The binder covers a helical stretch of a bacterial nucleotidyltransferase domain-containing protein, together with the loops at either end of it. On this surface a phenylalanine, an isoleucine and leucines lie among charged side chains, most of them basic. The structures and binding effects described here are all computed, and only experiments could confirm them.

Target sequence: MARDQVPKSVKREVRKLIKALESEKIRVERVILFGSYAKGEQRRYSDIDVAIVSPDFTGIRFEDNRRLLKVKLLLNSRIETHPYTPEDFADSPFVRDEILEYGIEIV

Starting binder: PKFTKEEIERMVEGALAIADALTVLEYKRMALSDGDKKEKRRIDRIMEALQELLDDLVDLIYEAQEQQ

Here is the predicted structure of the unmutated complex.
């Protein structure tokens, strides 16, 4: 039911991002929309917050963000990406209390 | 101001170079011991400044791409 409230344009942008990550050899296990868009509280200029779980991330923040930045700039994507290894995703209080509590899994 | 496609490509390369520097500094900081407080603070200052510049440059790149 909450998934029907996510704008189609947001879903399209997220799926484009996933496809580009896969082409860059980043296997995407999970993608969860969270933040204001997941709660239906988005306003003009609200960030689109997406958690991306991949075993191909290193868990080193700037290294993983550098790979994501390349993809985002190639796609002209303003999505705010939050990379997680599967291990870090399972062990994060922020994941438990925000992402899993209020998030919407996209494909 | 308007940017050509070639200029935008060069700005993208610059942004990625800043991101590479942040990655190197993160590794360097992780290798420092608890007793290296002065060097840790210096690295943190540099990383914070670079991140701020990177965010601004990325915003400019997105704006420039939208004008294409």
């Amino acid at each position: 039911m909450a998934r029907d409230q996510v704008p189609k344009s947001v879903k399209r942008e997220v799926r484009k991002l996933i496809k580009a990550l896969e082409s860059e050899k980043i296997r995407v296990e999970r993608v969860i929309l969270f933040g204001s868009y997941a709660k239906g509280e988005q306003r003009r200029y609200s960030d689109i917050d997406v958690a991306i779980v991949s075993p191909d991330f290193t868990g080193i923040r700037f290294e993983d963000n550098r790979r994501l930045l390349k993809v985002k700039l190639l796609l002209n994507s303003r999505i705010e990406t939050h990379p997680y290894t599967p291990e870090d995703f399972a062990d994060s209080p922020f994941v438990r209390d925000e992402i899993l509590e209020y998030g919407i899994e996209i494909v | 101001p308007k940017f050509t496609k070639e200029e935008i490509e060069r700005m993208v390369e610059g942004a990625l170079a800043i991101a590479d520097a942040l990655t190197v500094l993160e590794y360097k900081r992780m290798a420092l011991s608890d007793g290296d407080k002065k060097e840790k603070r210096r690295i943190d200052r540099i990383m914070e400044a670079l991140q701020e510049l990177l965010d601004d440059l990325v915003d400019l790149i997105y704006e420039a791409q939208e004008q294409q």

The binder has two helices. On helix 1, V12 meets the target's L73, L16 rests against its R66, L69 and K70, and A19 and D20 meet its R66, the aspartate through a salt bridge. Further along, the binder's L22, T23, E26 and Y27 gather around the target's I60, R61, F62 and E63. On helix 2, M47 touches the target's F62 and L54 its L69, while the binder's Y62, Q65 and E66 cover the target from L73 to the loop of N76, S77 and R78. Every edit is to the binder, and each mutant is made from the running best and compared with it.

L22V leaves predicted affinity about where it is. The leucine on helix 1 lies against the target's F62, and the shorter valine makes no lasting contact. The binder's M47 also loses that ring and A19 loses the target's R66, but the binder's Y27 and M30 now reach F62. These replacement contacts may offset the losses. The starting design remains the running best.

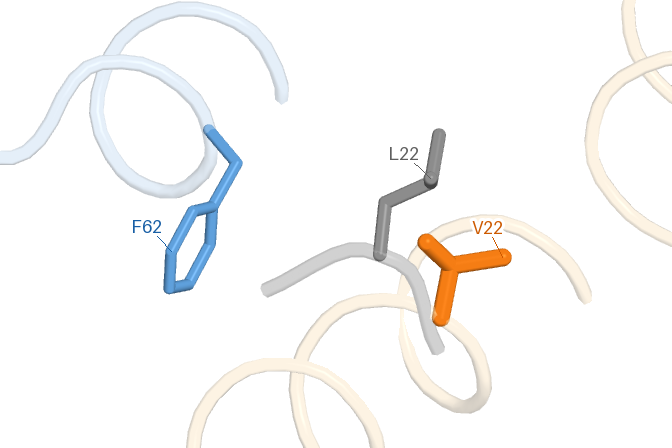
L22V beside the target's F62, with the old side chain in gray, the new one in orange and the target's residues in blue. In every panel, a dashed line is a polar contact in that particular model; the discussion ignores those that don't recur across predictions.

L16I/A19P is a poorer predicted binder and is dropped. On helix 1, L16 normally touches the target's R66, L69 and K70, and A19 sits against R66. The mutant cannot be placed reliably on the target, so its new contacts are unknown. Proline lacks the backbone NH that a helix uses for hydrogen bonding, and isoleucine branches close to the backbone. Either could disturb this stretch.

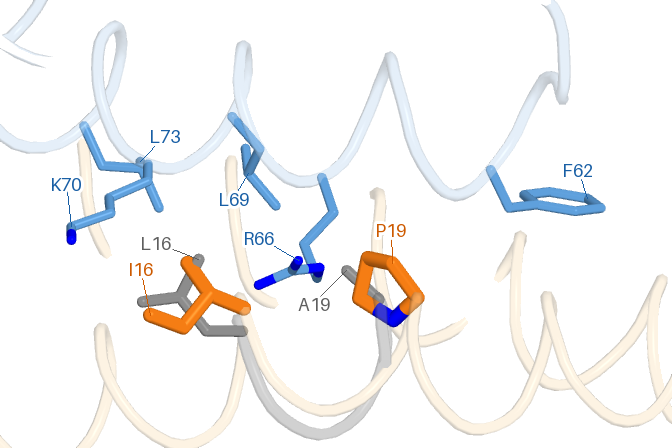
L16I/A19P with the target's F62, R66, L69, K70 and L73.

With E26K/Y62M the modelled interface deteriorates, and neither edit is kept. E26 on helix 1 hydrogen-bonds to the target's backbone at R61 and F62, while Y62 on helix 2 spreads over the target's L73, N76, S77 and R78. No dependable binding arrangement emerges for the mutant. Lysine cannot accept hydrogen bonds as glutamate does and would bring positive charge near R61, but the loss of the tyrosine ring could also contribute.

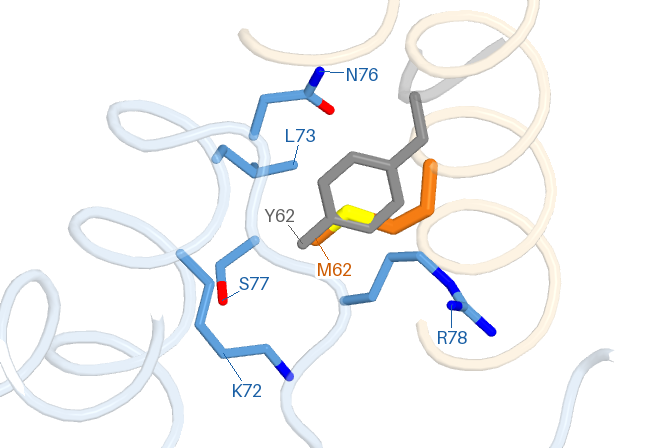
Y62M with the target's K72, L73, N76, S77 and R78.

L54Y makes predicted affinity fall, so the leucine stays. This helix 2 residue has a hydrophobic contact with the target's L69, and with tyrosine the binder's position becomes uncertain. A plausible reading is that the large, rigid ring does not fit the space beside L69.

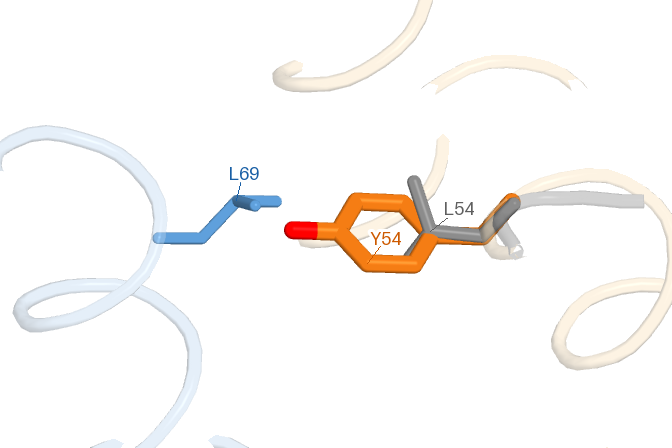
L54Y near the target's L69, with the mutant laid onto the earlier design's pose.

T23D gives a poorer predicted binder and is set aside. The threonine on helix 1 hydrogen-bonds to the backbone of the target's F62 and touches both F62 and E63. The aspartate mutant has no trustworthy placement. It gives up a hydroxyl and a methyl group for a negative charge, which probably sits badly between an aromatic ring and the acidic E63.

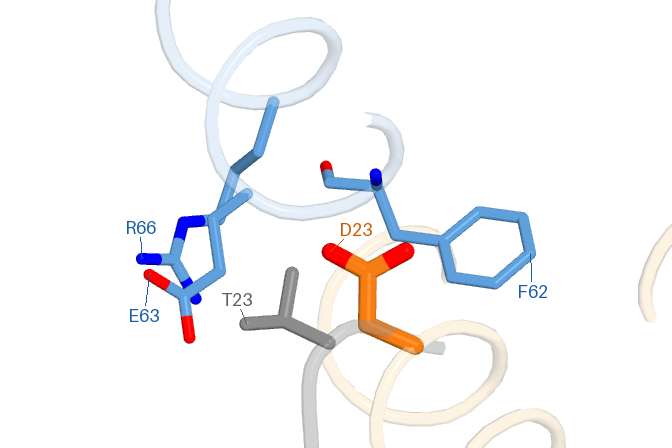
T23D with the target's F62, E63 and R66.

Under L16F/Y27D, predicted affinity falls and the running best is unchanged. Both edits are on helix 1, where L16 fits against the target's R66, L69 and K70, and Y27 touches its I60 and hydrogen-bonds to its E63. How the mutant would sit is unresolved. Phenylalanine may crowd the leucine's site and aspartate may repel E63, but the two effects cannot be separated.

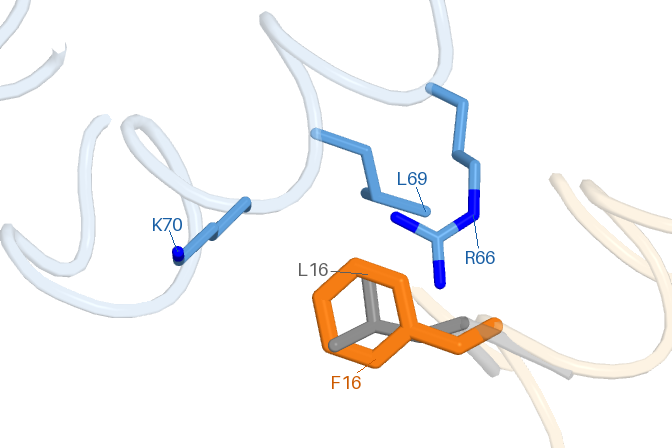
L16F with the target's R66, L69 and K70.

E66D improves the modelled interface and becomes the running best. Near the end of helix 2, the glutamate forms a salt bridge with the target's R78. Aspartate keeps that bridge and adds a hydrogen bond to the target's N76, and the backbone of the binder's Y62 gains a hydrogen bond to R78. Being one methylene shorter, the side chain seems to hold its carboxylate where it can serve both loop residues.

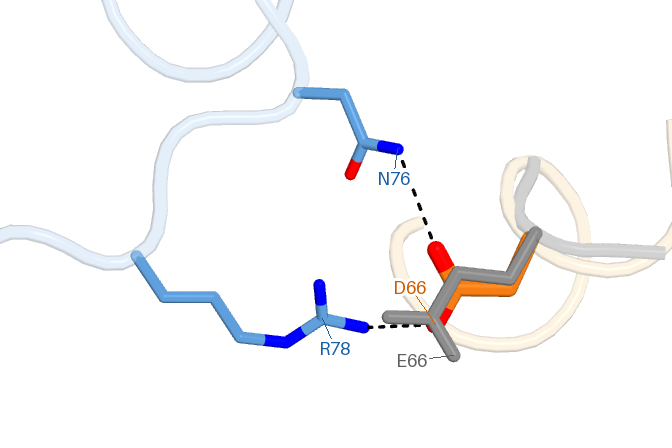
E66D with the target's N76 and R78.

Y27A has no clear effect on predicted affinity. The tyrosine's contact with the target's I60 and its hydrogen bond to E63 both disappear, and alanine makes no steady contact in their place. The binder's E26 also loses touch with I60. The ring therefore appears to contribute little overall, despite its contacts. The edit is not carried forward.

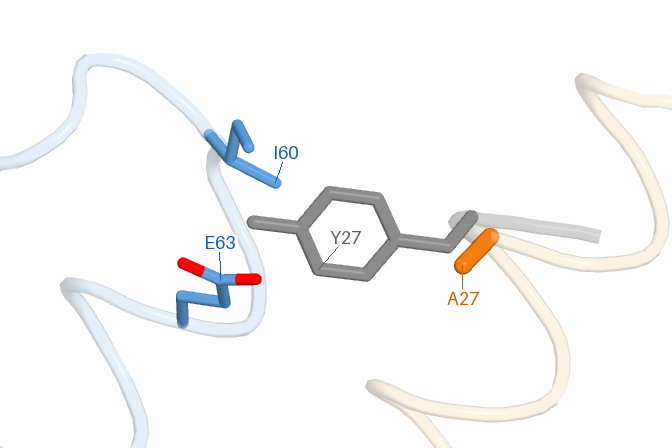
Y27A with the target's I60 and E63.

With E26Y/V58L the modelled interface deteriorates sharply, and the pair is discarded. In the running best, E26 on helix 1 lies against the target's I60 and F62 and hydrogen-bonds to the F62 backbone, while V58 on helix 2 touches the target's L69. The mutant finds no convincing position. Both new side chains are bulkier, and tyrosine is unlikely to reproduce the carboxylate's hydrogen bonding. This fits the result for E26K/Y62M, although neither mutant changes E26 alone.

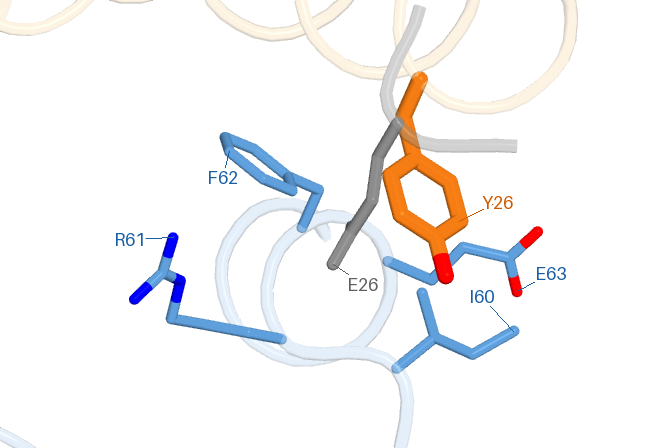
E26Y with the target's I60, R61, F62 and E63.

Q51E is a better predicted binder and takes over as the running best, which now carries Q51E/E66D. The glutamine on helix 2 only grazes the target's F62. Glutamate settles against that ring and forms a salt bridge with the target's R61. The two side chains are nearly the same size, so the gain probably comes from placing a negative charge within reach of the arginine.

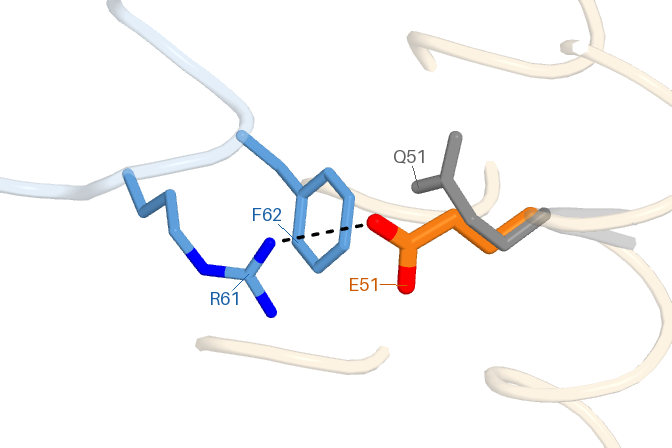
Q51E with the target's R61 and F62.

A19D/D20E makes predicted affinity fall steeply and is not kept. On helix 1, A19 sits against the target's R66 and D20 forms a salt bridge with it. The mutant cannot be positioned with any certainty. More acid beside an arginine might look attractive, but aspartate at 19 could be partly buried and costly to strip of water, and the longer glutamate at 20 could misalign the existing bridge. Either or both may be responsible.

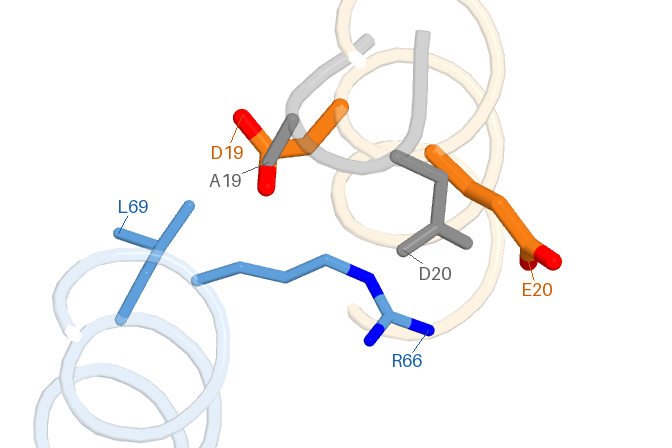
A19D/D20E with the target's R66 and L69.

With Y27K/Y62L predicted affinity rises, and both edits join the running best. On helix 1, lysine replaces the tyrosine's hydrogen bond to the target's E63 with a salt bridge, though both position 27 and the binder's M30 lose contact with the target's I60. On helix 2, leucine keeps contact with the target's L73, N76 and R78 and has a backbone hydrogen bond to R78, but gives up the contact and hydrogen bond with S77. Charge pairing at 27 and a compact hydrophobic fit at 62 are both reasonable explanations, and neither edit can take the credit alone.

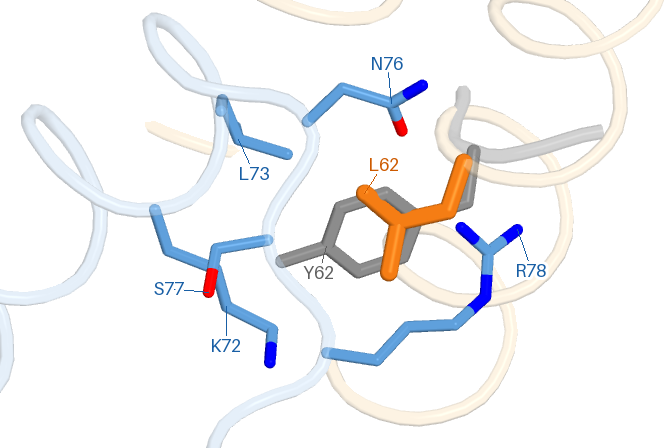
Y62L with the target's K72, L73, N76, S77 and R78.

A21V/L54N leaves the modelled interface about as good as before, so the running best stands. Position 21 on helix 1 has no lasting target contact with either side chain. On helix 2, asparagine only brushes the target's L69, where leucine rests against it, and elsewhere the binder's M30 regains the target's I60. Taken with L54Y, this suggests that position 54 tolerates a weaker contact more readily than extra bulk, though the valine could be masking a cost.

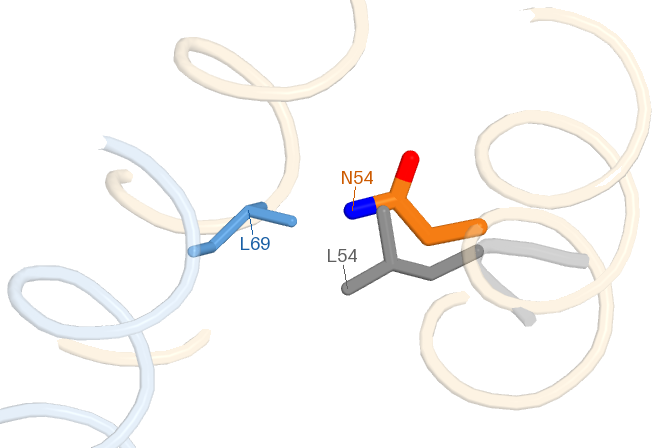
L54N beside the target's L69.

A19M is a poorer predicted binder and is dropped. Alanine on helix 1 touches only the target's R66, whereas methionine reaches its F62, N65, R66 and L69, and the binder's D20 also presses against R66. However, the binder's L16 and L54 both lose L69, and T23 loses its hydrogen bond to the target's F62 backbone. The long side chain seems to gain its contacts by displacing those of its neighbours.

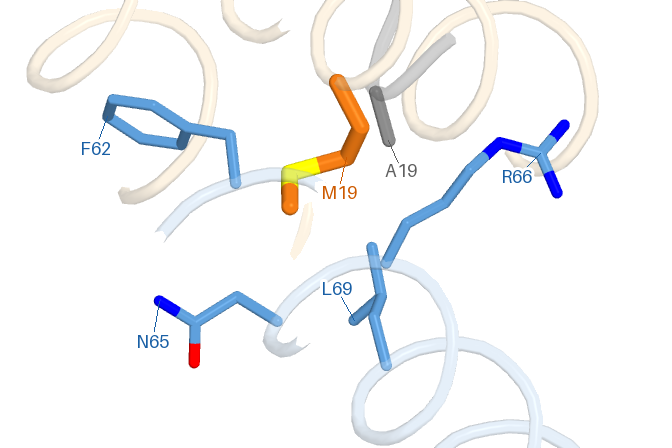
A19M with the target's F62, N65, R66 and L69.

With A19M/L53I the modelled interface deteriorates, and the running best is retained. Position 53 on helix 2 makes no steady target contact as leucine or isoleucine. Methionine reaches the same target residues as it does alone, and again the binder's T23 loses its hydrogen bond to the target's F62 and L54 loses L69. The repeated pattern points to the methionine as the likely cause, with no sign of rescue by L53I.

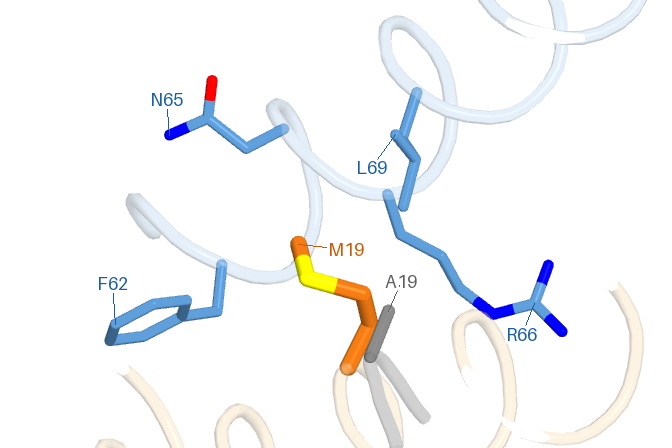
A19M, from the A19M/L53I mutant, with the target's F62, N65, R66 and L69.

E7Q/E52K raises predicted affinity, and the mutant becomes the running best. Neither position 7 on helix 1 nor position 52 on helix 2 holds a target contact before or after. The only contact gained is between the binder's M30 and the target's I60, which also appears in A21V/L54N without benefit. The contacts do not explain this result.

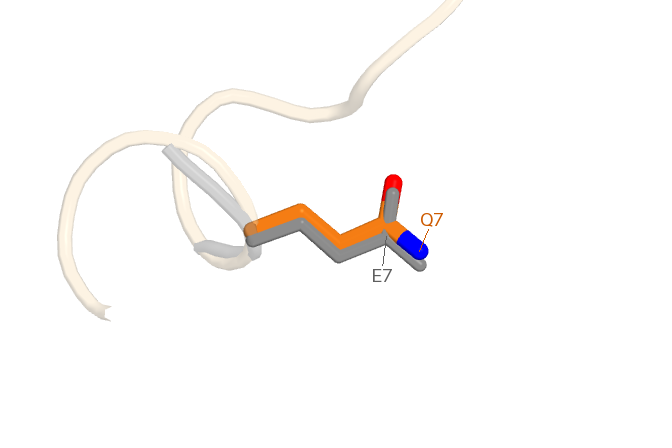
E7Q, with no target residue close enough to be drawn.

L62I makes predicted affinity fall, so leucine is kept. In the running best, this helix 2 leucine touches the target's N76 and R78, and its backbone hydrogen-bonds to R78. Isoleucine still touches R78 but loses both the N76 contact and the hydrogen bond. Since the two side chains have the same composition, shape is the likely cause, with a branch next to the backbone fitting this loop less well.

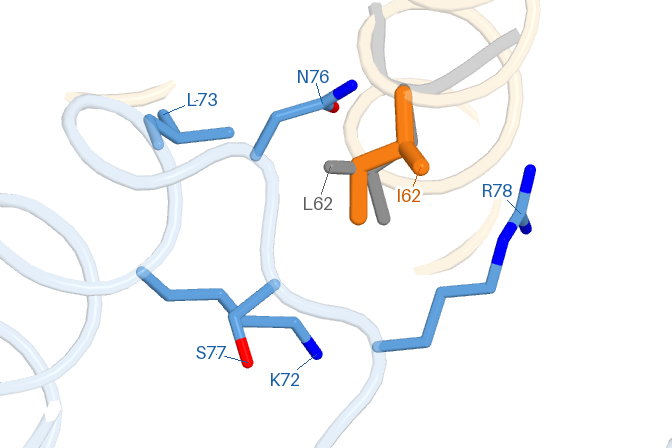
L62I with the target's K72, L73, N76, S77 and R78.

The best design overall carries E7Q/Y27K/Q51E/E52K/Y62L/E66D. It is a far better predicted binder than the starting design, and its interface is modelled with confidence.

Final binder: PKFTKEQIERMVEGALAIADALTVLEKKRMALSDGDKKEKRRIDRIMEALEKLLDDLVDLILEAQDQQ

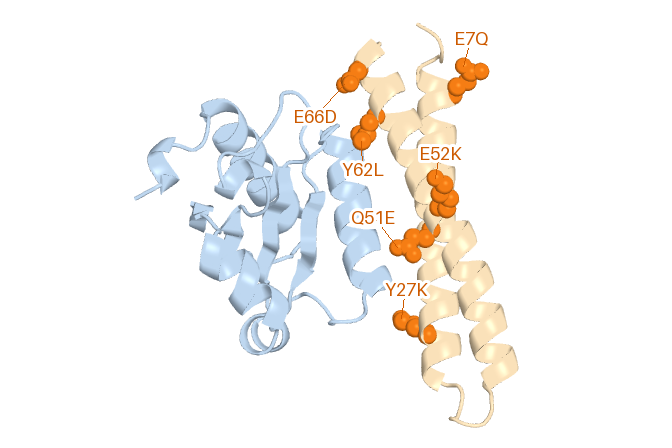
The whole final complex, with the target in pale blue, the binder in pale orange and the side chains that differ from the start as orange spheres.

For this target, the predictions favor a close-fitting hydrophobic middle with matched charges around it. The binder's L22, M30 and M47 cover the target's F62 and I60, while V12, L16, L54, V58 and I61 cover its L69 and L73. Within this face, the predictions favor a small alanine at 19 against the target's R66, and threonine at 23 for its hydrogen bond to the target's backbone. Glutamate at 26 also bonds to that backbone and seems worth keeping, though it is only ever replaced alongside another edit.

The best-supported charges are glutamate at binder position 51 for the target's R61, and aspartate at binder position 66 for the target's N76 and R78. The final model also pairs D20 with the target's R66 and K27 with its E63. At the loop, leucine is favored over isoleucine at binder position 62, with the binder's Q65 hydrogen-bonding to the backbone of the target's L73. Positions 22, 27 and 54 appear to tolerate smaller side chains. The predictions argue against methionine at 19, aspartate at 23 and tyrosine at 54. Less certainly, because the evidence comes from paired edits, they also argue against proline or aspartate at 19, aspartate at 27, and replacing L16 or E26.